Reading an antibody interface with a DUF2442 protein

The starting design is an antibody Fv that sits against the strands and loops of a DUF2442 domain-containing protein from Parabacteroides goldsteinii. Every structure here is modelled, and each effect is called from a computed assessment of the interface, with nothing measured in a lab.

Target: MILLVTSAEYLGKYSLLCTFNNGEKRKVDLTPLLEYPAYKELADEKEFIRYGVDGTVFWANGADIAPEYLLEHGVEC

Starting design: VH: QVQLQQSGPGLVKPSQTLSLTCTVAGGSISEDGYGWSWIRQPAGKGLEWIGRIDYDGYTSYNPSLKSRVTISVDTSKNQFSLRLSSVTAEDTAVYYCARTPRRYSPSLKGSYVWGKGTTVTVSS VL: AIRMTQSPSSLSASVGDRVTITCQASQDVVDFLNWYQQKPGKAPKLLIYVADELQTGVPSRFSGSGFGTDFTFTISSLQPEDIATYYCQQGRQRPLTFGQGTKLEIK

The two are predicted to dock like this:
């Protein structure tokens, strides 16, 4: 089964509650990624909230993030 | 530029499987960043998204049709296909294939391409 | 699934009129909202991408606006060739869903 994000809820402070197609959930703090060039524009919270879910989390600026990263670096809840 | 050429029968009997094919011309079905979608429209009614297969092989189906639908790719023929099983009169519609961005992206805003449609009638 | 509701369902207007169609999402779609034009017997054509971005080759009389749940599509001066049904469609999450359509006719 290919791992996918099925929903994502913004929790504030650059954190997302992600639900996966395997039934798992994770609270993921994405602040560490904001220093990298691909994600630095998302440090503006107005840009961070412009996200959708289509197999994974993606942003209006074209950035996305692997579901595996979100599962691995998130906290179970 | 990319064009989509649809083929398949226009008449299908109830309980049978509807099978349609869309051939990609002027581009590759494996090109990064695109999804290959099926959408239908009953006569005089609105548009219903059936599903999509992405360039990386991931499939996504409308939950209302999920148990009856399969979308597949044949990369050697540069084609993607729709199979909808156990059809009824409610499945009578014009069926469109489309290339769409897999996601919203500024670089892909001009990437929407639609086939001309195939009218499918489900009737005994 | 996110429901998309368009208003009005149908509309008659004269050439030169300003035409406005609204689209309301049942939950937040940010600006991931497209507008399509479908002329009789033809496939839909994308006019507006991400709420307000005009596709290449689309006349400037067409425009869109909105964010979150409430969106507006406008034709600033209606032309005879604009007879069509117009659809909004959200792309924030699967399944992708369309509004029910607005049929536009010329008086």
């Amino acid at each position: 089964m290919i791992l996918l994000v099925t929903s994502a809820e913004y929790l504030g402070k650059y954190s997302l509650l992600c639900t996966f197609n395997n039934g798992e959930k994770r609270k993921v703090d994405l602040t560490p990624l904001l220093e990298y060039p691909a994600y630095k524009e998302l440090a503006d919270e107005k840009e961070f909230i412009r996200y959708g879910v289509d197999g994974t989390v993606f942003w209006a600026n074209g950035a996305d993030i692997a579901p595996e990263y979100l599962l691995e670096h998130g906290v179970e809840c | 530029q990319v064009q989509l050429q649809q083929s398949g029968p226009g008449l299908v009997k109830p309980s049978q499987t509807l099978s349609l094919t869309c051939t990609v011309a002027g581009g590759s079905i494996s090109e990064d960043g695109y999804g290959w979608s099926w959408i239908r429209q009953p006569a005089g009614k609105g548009l219903e998204w059936i599903g999509r297969i992405d360039y990386d092989g991931y499939t996504s189906y409308n939950p209302s049709l999920k148990s009856r639908v399969t979308i597949s790719v044949d990369t050697s023929k540069n084609q993607f296909s729709l199979r909808l099983s156990s059809v009824t009169a409610e499945d009578t519609a014009v069926y469109y294939c489309a290339r769409t961005p897999r996601r919203y992206s500024p670089s892909l805003k001009g990437s929407y391409v639609w086939g001309k449609g195939t009218t499918v009638t489900v009737s005994s | 699934a996110i429901r998309m509701t368009q208003s009005p369902s149908s509309l008659s207007a004269s050439v030169g009129d300003r035409v406005t169609i609204t689209c309301q999402a049942s939950q937040d779609v940010v600006d991931f909202l497209n507008w399509y034009q479908q002329k009789p017997g033809k496939a839909p054509k994308l006019l507006i991408y991400v709420a307000d971005e005009l596709q290449t080759g689309v006349p400037s009389r067409f425009s869109g606006s909105g964010f979150g749940t409430d969106f507006t599509f406008t034709i600033s001066s209606l032309q005879p060739e604009d007879i069509a049904t117009y659809y909004c469609q959200q792309g924030r999450q699967r399944p992708l869903t369309f509004g029910q359509g607005t049929k536009l006719e010329i008086k």

Numbering is sequential along each chain. Antibody residues are marked VH or VL, and unmarked residues belong to the target.

VL Phe32 lies across Arg50, Tyr51, Gly52, Phe58 and Ala60. Beside it, VL Asp31 forms a salt bridge with Arg50, and VL Val30 touches the same residue. VL Arg92 hydrogen-bonds to the backbone of Tyr51 and Val53. VH Arg52 and VL Arg94 pair with Asp54, while VH Arg102 and VH Arg103 pair with Asp64. Each trial alters the template, meaning the best design so far.

Q: Trial 1 combines VH Y58D with VL F32L. VH Tyr58 rests on Leu4, and VL Phe32 covers the patch around Phe58. What follows?

A: Predicted affinity is about the same, and the template stays. VH Asp58 only grazes Leu4, and VL Leu32 keeps just Phe58. VH Arg103 gains contact with Asp54 and VH Pro106 with Asn61, which may offset the lost packing. Neither change can be judged separately here.

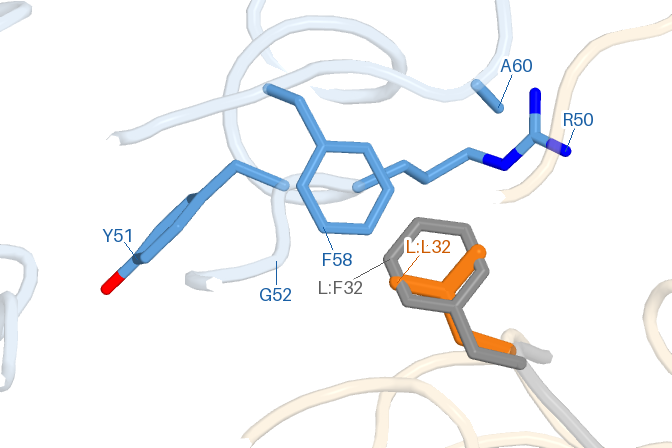
VL F32L, with the old side chain gray, the new one orange, and target Arg50, Tyr51, Gly52, Phe58 and Ala60 blue. Only one of the repeated predictions is pictured each time, with dashes for its possible hydrogen bonds; a bond that most other predictions lack is treated as absent in the text.

Q: Trial 2 makes VH Y58H, replacing the CDR-H2 tyrosine that leans on Leu4. How does it compare?

A: Predicted affinity increases, and VH His58 is carried forward. The histidine makes no stable target contact, so the Leu4 contact appears dispensable. The contacts do not explain the gain.

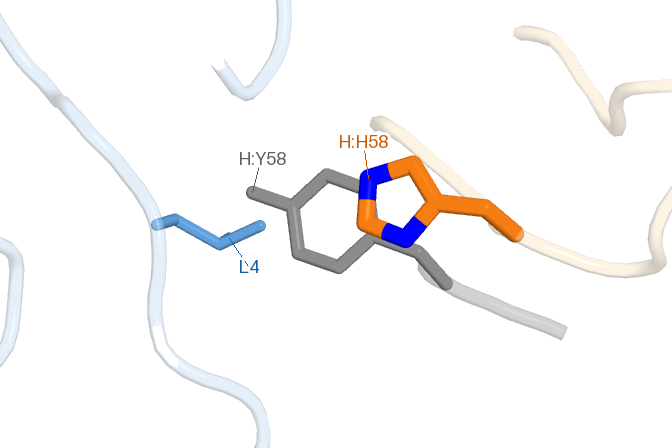
VH Y58H near target Leu4.

Q: Trial 3 makes VL D31F in CDR-L1, where the aspartate pairs with Arg50. What does an aromatic ring do here?

A: It brings a large predicted loss, and the complex can no longer be modelled with confidence. Phenylalanine is bulky and cannot form the salt bridge, either of which could matter.

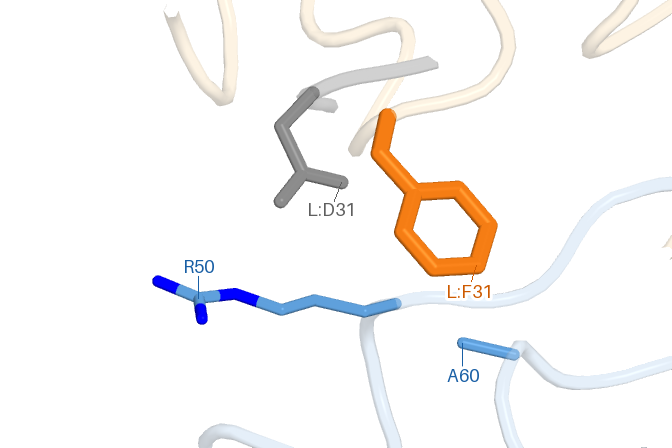
VL D31F with target Arg50 and Ala60.

Q: Trial 4 makes VL F32L alone, replacing the ring that spans Arg50, Tyr51, Gly52, Phe58 and Ala60. What happens?

A: The design badly underperforms in silico, with no reliable pose. Leucine may cover this patch less well than a flat ring. Yet it was tolerated in trial 1, with VH Asp58 in place of VH His58, so its cost seems to depend on context in a way the contacts leave unexplained.

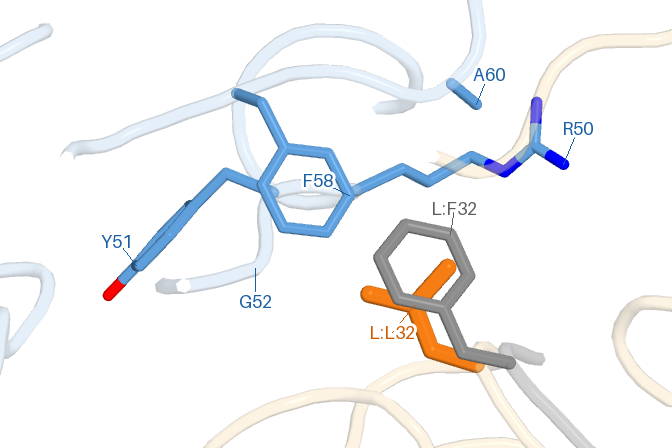
VL F32L with target Arg50, Tyr51, Gly52, Phe58 and Ala60.

Q: Trial 5 makes VL D31G/F32Y, changing both the salt-bridge partner of Arg50 and the ring against Phe58. How does the pair fare?

A: Predicted affinity decreases sharply, and the pose becomes uncertain. Glycine removes the charge and loosens the backbone, while tyrosine adds a hydroxyl that needs room and a partner. Either could be responsible.

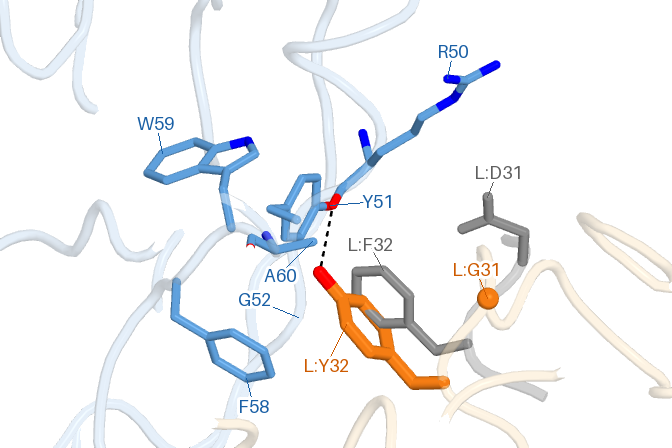
VL D31G/F32Y with target Arg50, Tyr51, Gly52, Phe58, Trp59 and Ala60.

Q: Trial 6 makes VL V30Q/D31E. Both original residues meet Arg50, the valine by packing and the aspartate by charge. What is the result?

A: The pair is predicted to weaken binding greatly, leaving no trustworthy pose. Keeping a negative charge is not enough in this combination. Glutamate may reach too far, or glutamine may be a poor substitute for the compact valine.

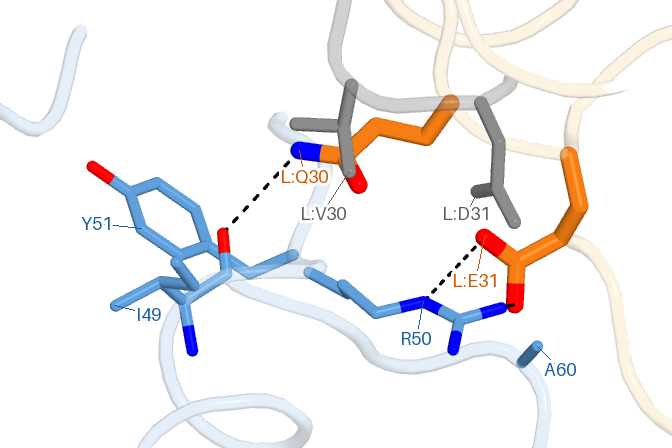
VL V30Q/D31E with target Ile49, Arg50, Tyr51 and Ala60.

Q: Trial 7 makes VH R103L in CDR-H3. The arginine lies against Phe58 and pairs with Asp64. How does leucine compare?

A: There is a predicted loss. VH Leu103 touches Phe58 and Gly62 but cannot pair with Asp64. VH Arg102 bridges to that aspartate, while VL Phe67 loses contact with Ile49. Arginine probably suits this spot because it offers both a hydrocarbon stem and a charged tip.

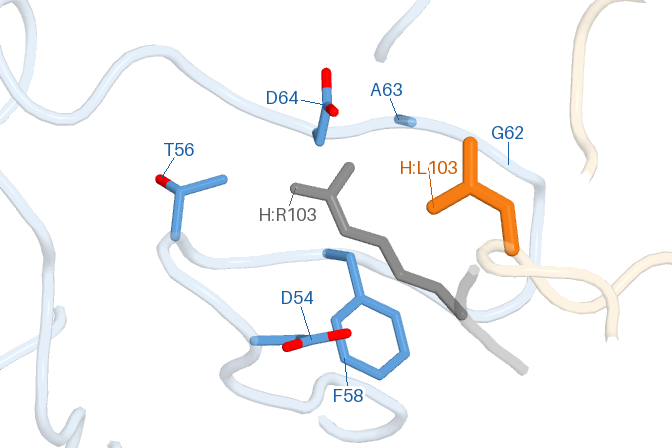
VH R103L with target Asp54, Thr56, Phe58, Gly62, Ala63 and Asp64.

Q: Trial 8 makes VL F32Q, putting an amide where the ring meets Tyr51, Phe58 and their neighbors. What is the effect?

A: Predicted affinity falls steeply, and no dependable pose emerges. A flexible, polar side chain is probably a poor match for this largely nonpolar patch.

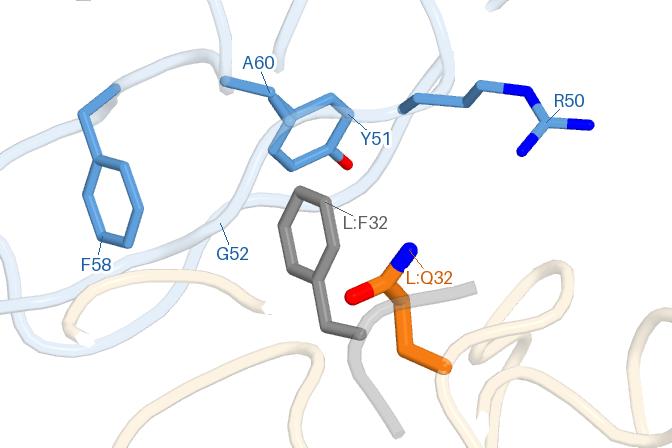
VL F32Q with target Arg50, Tyr51, Gly52, Phe58 and Ala60.

Q: Trial 9 makes VL D31L, exchanging the acidic partner of Arg50 for a nonpolar residue of similar shape. How does it do?

A: It underperforms in silico by a wide margin. VL Leu31 touches Ala60, and VL Phe32 loses Arg50. VL Phe67 shifts from Ile49 to Arg50, and VH Pro106 meets Asn61. The new packing apparently cannot replace the salt bridge.

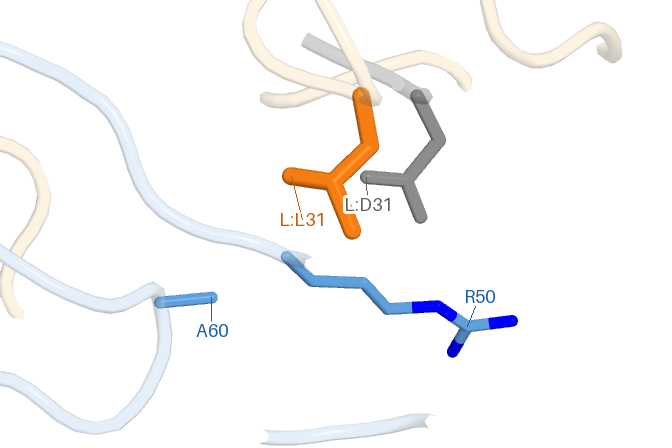
VL D31L with target Arg50 and Ala60.

Q: Trial 10 makes VH Y104V in CDR-H3, where the tyrosine brushes Phe58, Trp59 and Ala60. What changes?

A: Predicted affinity is essentially unchanged, so the template keeps its tyrosine. VH Val104 just skims Phe58, while VH Arg102 pairs with Asp64 and VL Arg92 touches Gly52. The ring seems to contribute little.

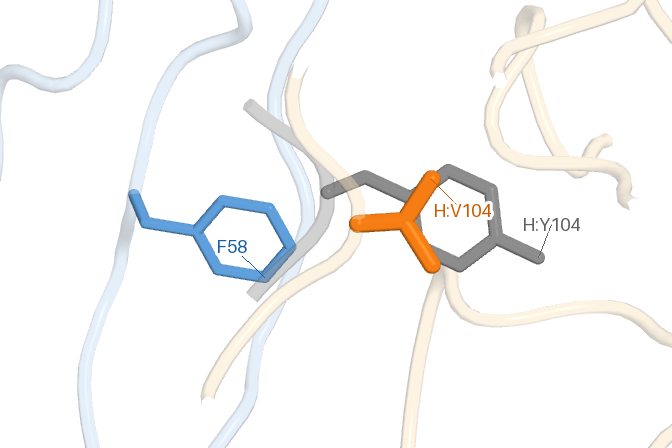
VH Y104V with target Phe58.

Q: Trial 11 joins VH S105R with VL L96W. The serine lightly touches Ala60, and the CDR-L3 leucine has no lasting target contact. What is the outcome?

A: The pair is predicted to strengthen binding, and both changes enter the template. VH Arg105 rests on Gly62, while VL Trp96 makes no stable target contact. VH Arg103 now touches Asp54, VL Arg92 touches Gly52, and VL Arg94 forms a backbone hydrogen bond with Val53. The loops may be better seated, but neither change can be credited alone.

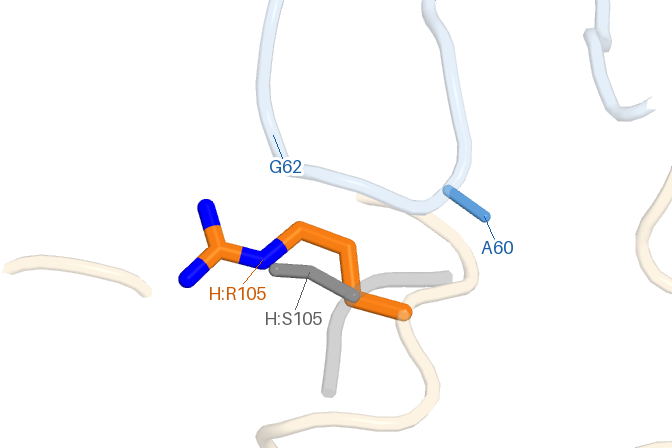
VH S105R with target Ala60 and Gly62.

Q: Trial 12 makes VL R92T in CDR-L3. The arginine lies along Tyr51 and Gly52 and hydrogen-bonds to Tyr51 and the Val53 backbone. How does threonine fare?

A: The predicted loss is large, and the pose is no longer credible. Threonine could in principle keep the backbone-to-backbone bond, but it is probably too short to reproduce the side-chain contacts along this strand.

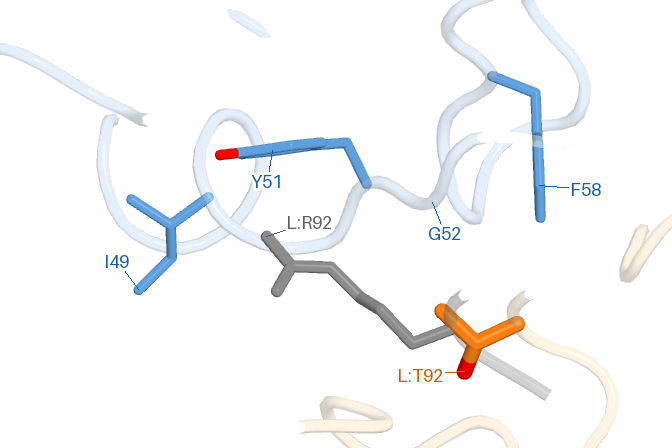
VL R92T with target Ile49, Tyr51, Gly52 and Phe58.

Q: Trial 13 makes VH K109R, at a CDR-H3 lysine with no consistent target contact. What comes of it?

A: It outperforms the template in silico and replaces it. VH Arg109 hydrogen-bonds to the Ala60 backbone, despite sitting near the like-charged Arg50. VH Pro106 settles on Asn61 and Gly62, and VL Val30 touches Arg50, although VH Arg105 loses Gly62 and VL Arg94 loses its bond to Val53. Arginine's greater reach and broad hydrogen-bonding tip may anchor the loop.

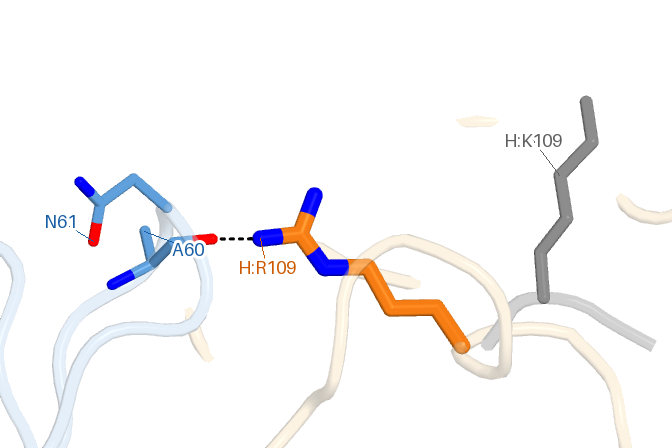
VH K109R with target Ala60 and Asn61, the old binder laid onto the new pose.

Q: Trial 14 makes VL D31Q, placing a neutral amide where the aspartate pairs with Arg50. What happens?

A: Predicted affinity decreases greatly. VL Gln31 touches Arg50 without a salt bridge. VH Tyr104 gains Ala60, but VH Arg109 loses its bond there and VH Pro106 leaves Gly62. The aspartate's charge may also help VH Arg109 sit near Arg50.

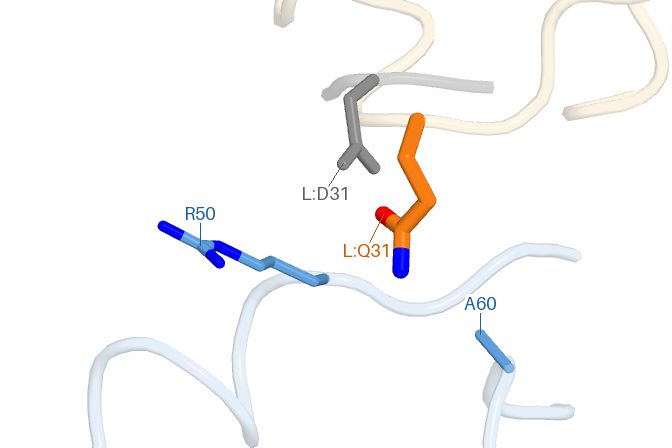
VL D31Q with target Arg50 and Ala60.

Q: Trial 15 combines VH R103G with VL D31P. The arginine contacts Asp54 and Phe58 and pairs with Asp64, while the aspartate pairs with Arg50. What is the effect?

A: Together they are predicted to weaken binding severely. VH Gly103 offers only a backbone hydrogen bond to Asp54, and VL Pro31 touches Ala60. VL Phe32 trades Arg50 for Trp59, and VL Phe67 leaves Ile49. Losing both salt bridges is the likely cause, though their shares cannot be separated.

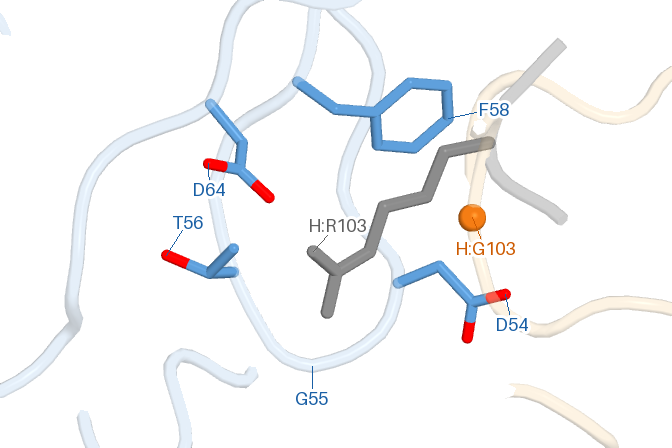
VH R103G with target Asp54, Gly55, Thr56, Phe58 and Asp64.

The best design is the one from trial 13, carrying VH Y58H/S105R/K109R and VL L96W. It shows a large predicted gain over the start and has a confidently modelled interface, in which VL Trp96 now touches Asp54.

Final design: VH: QVQLQQSGPGLVKPSQTLSLTCTVAGGSISEDGYGWSWIRQPAGKGLEWIGRIDYDGHTSYNPSLKSRVTISVDTSKNQFSLRLSSVTAEDTAVYYCARTPRRYRPSLRGSYVWGKGTTVTVSS VL: AIRMTQSPSSLSASVGDRVTITCQASQDVVDFLNWYQQKPGKAPKLLIYVADELQTGVPSRFSGSGFGTDFTFTISSLQPEDIATYYCQQGRQRPWTFGQGTKLEIK

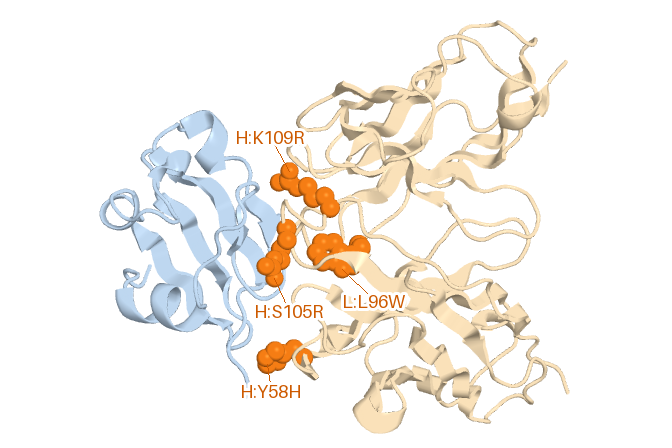
The final complex, with the target pale blue, the binder pale orange and the side chains that differ from the start as orange spheres.

For this target, the predictions favor a short acidic side chain at VL 31 facing Arg50, phenylalanine at VL 32 over the Phe58 patch, and arginine at VL 92 along Tyr51 and Gly52. They also favor arginine at VH 103, bridging Phe58 and Asp64, and at VH 109, reaching the Ala60 backbone. VH Arg52 and VL Arg94 supply positive charge at Asp54, though neither is tested by substitution.

At the margins, histidine is preferred at VH 58, VH Arg105 and VL Trp96 are supported as a pair, and VH 104 tolerates valine. The predictions argue against trading salt bridges for nonpolar packing, shortening VL Arg92, or replacing VL Phe32, although leucine passes there in one context. Above all, they argue for keeping VL Asp31, since every design that alters it suffers a large predicted loss.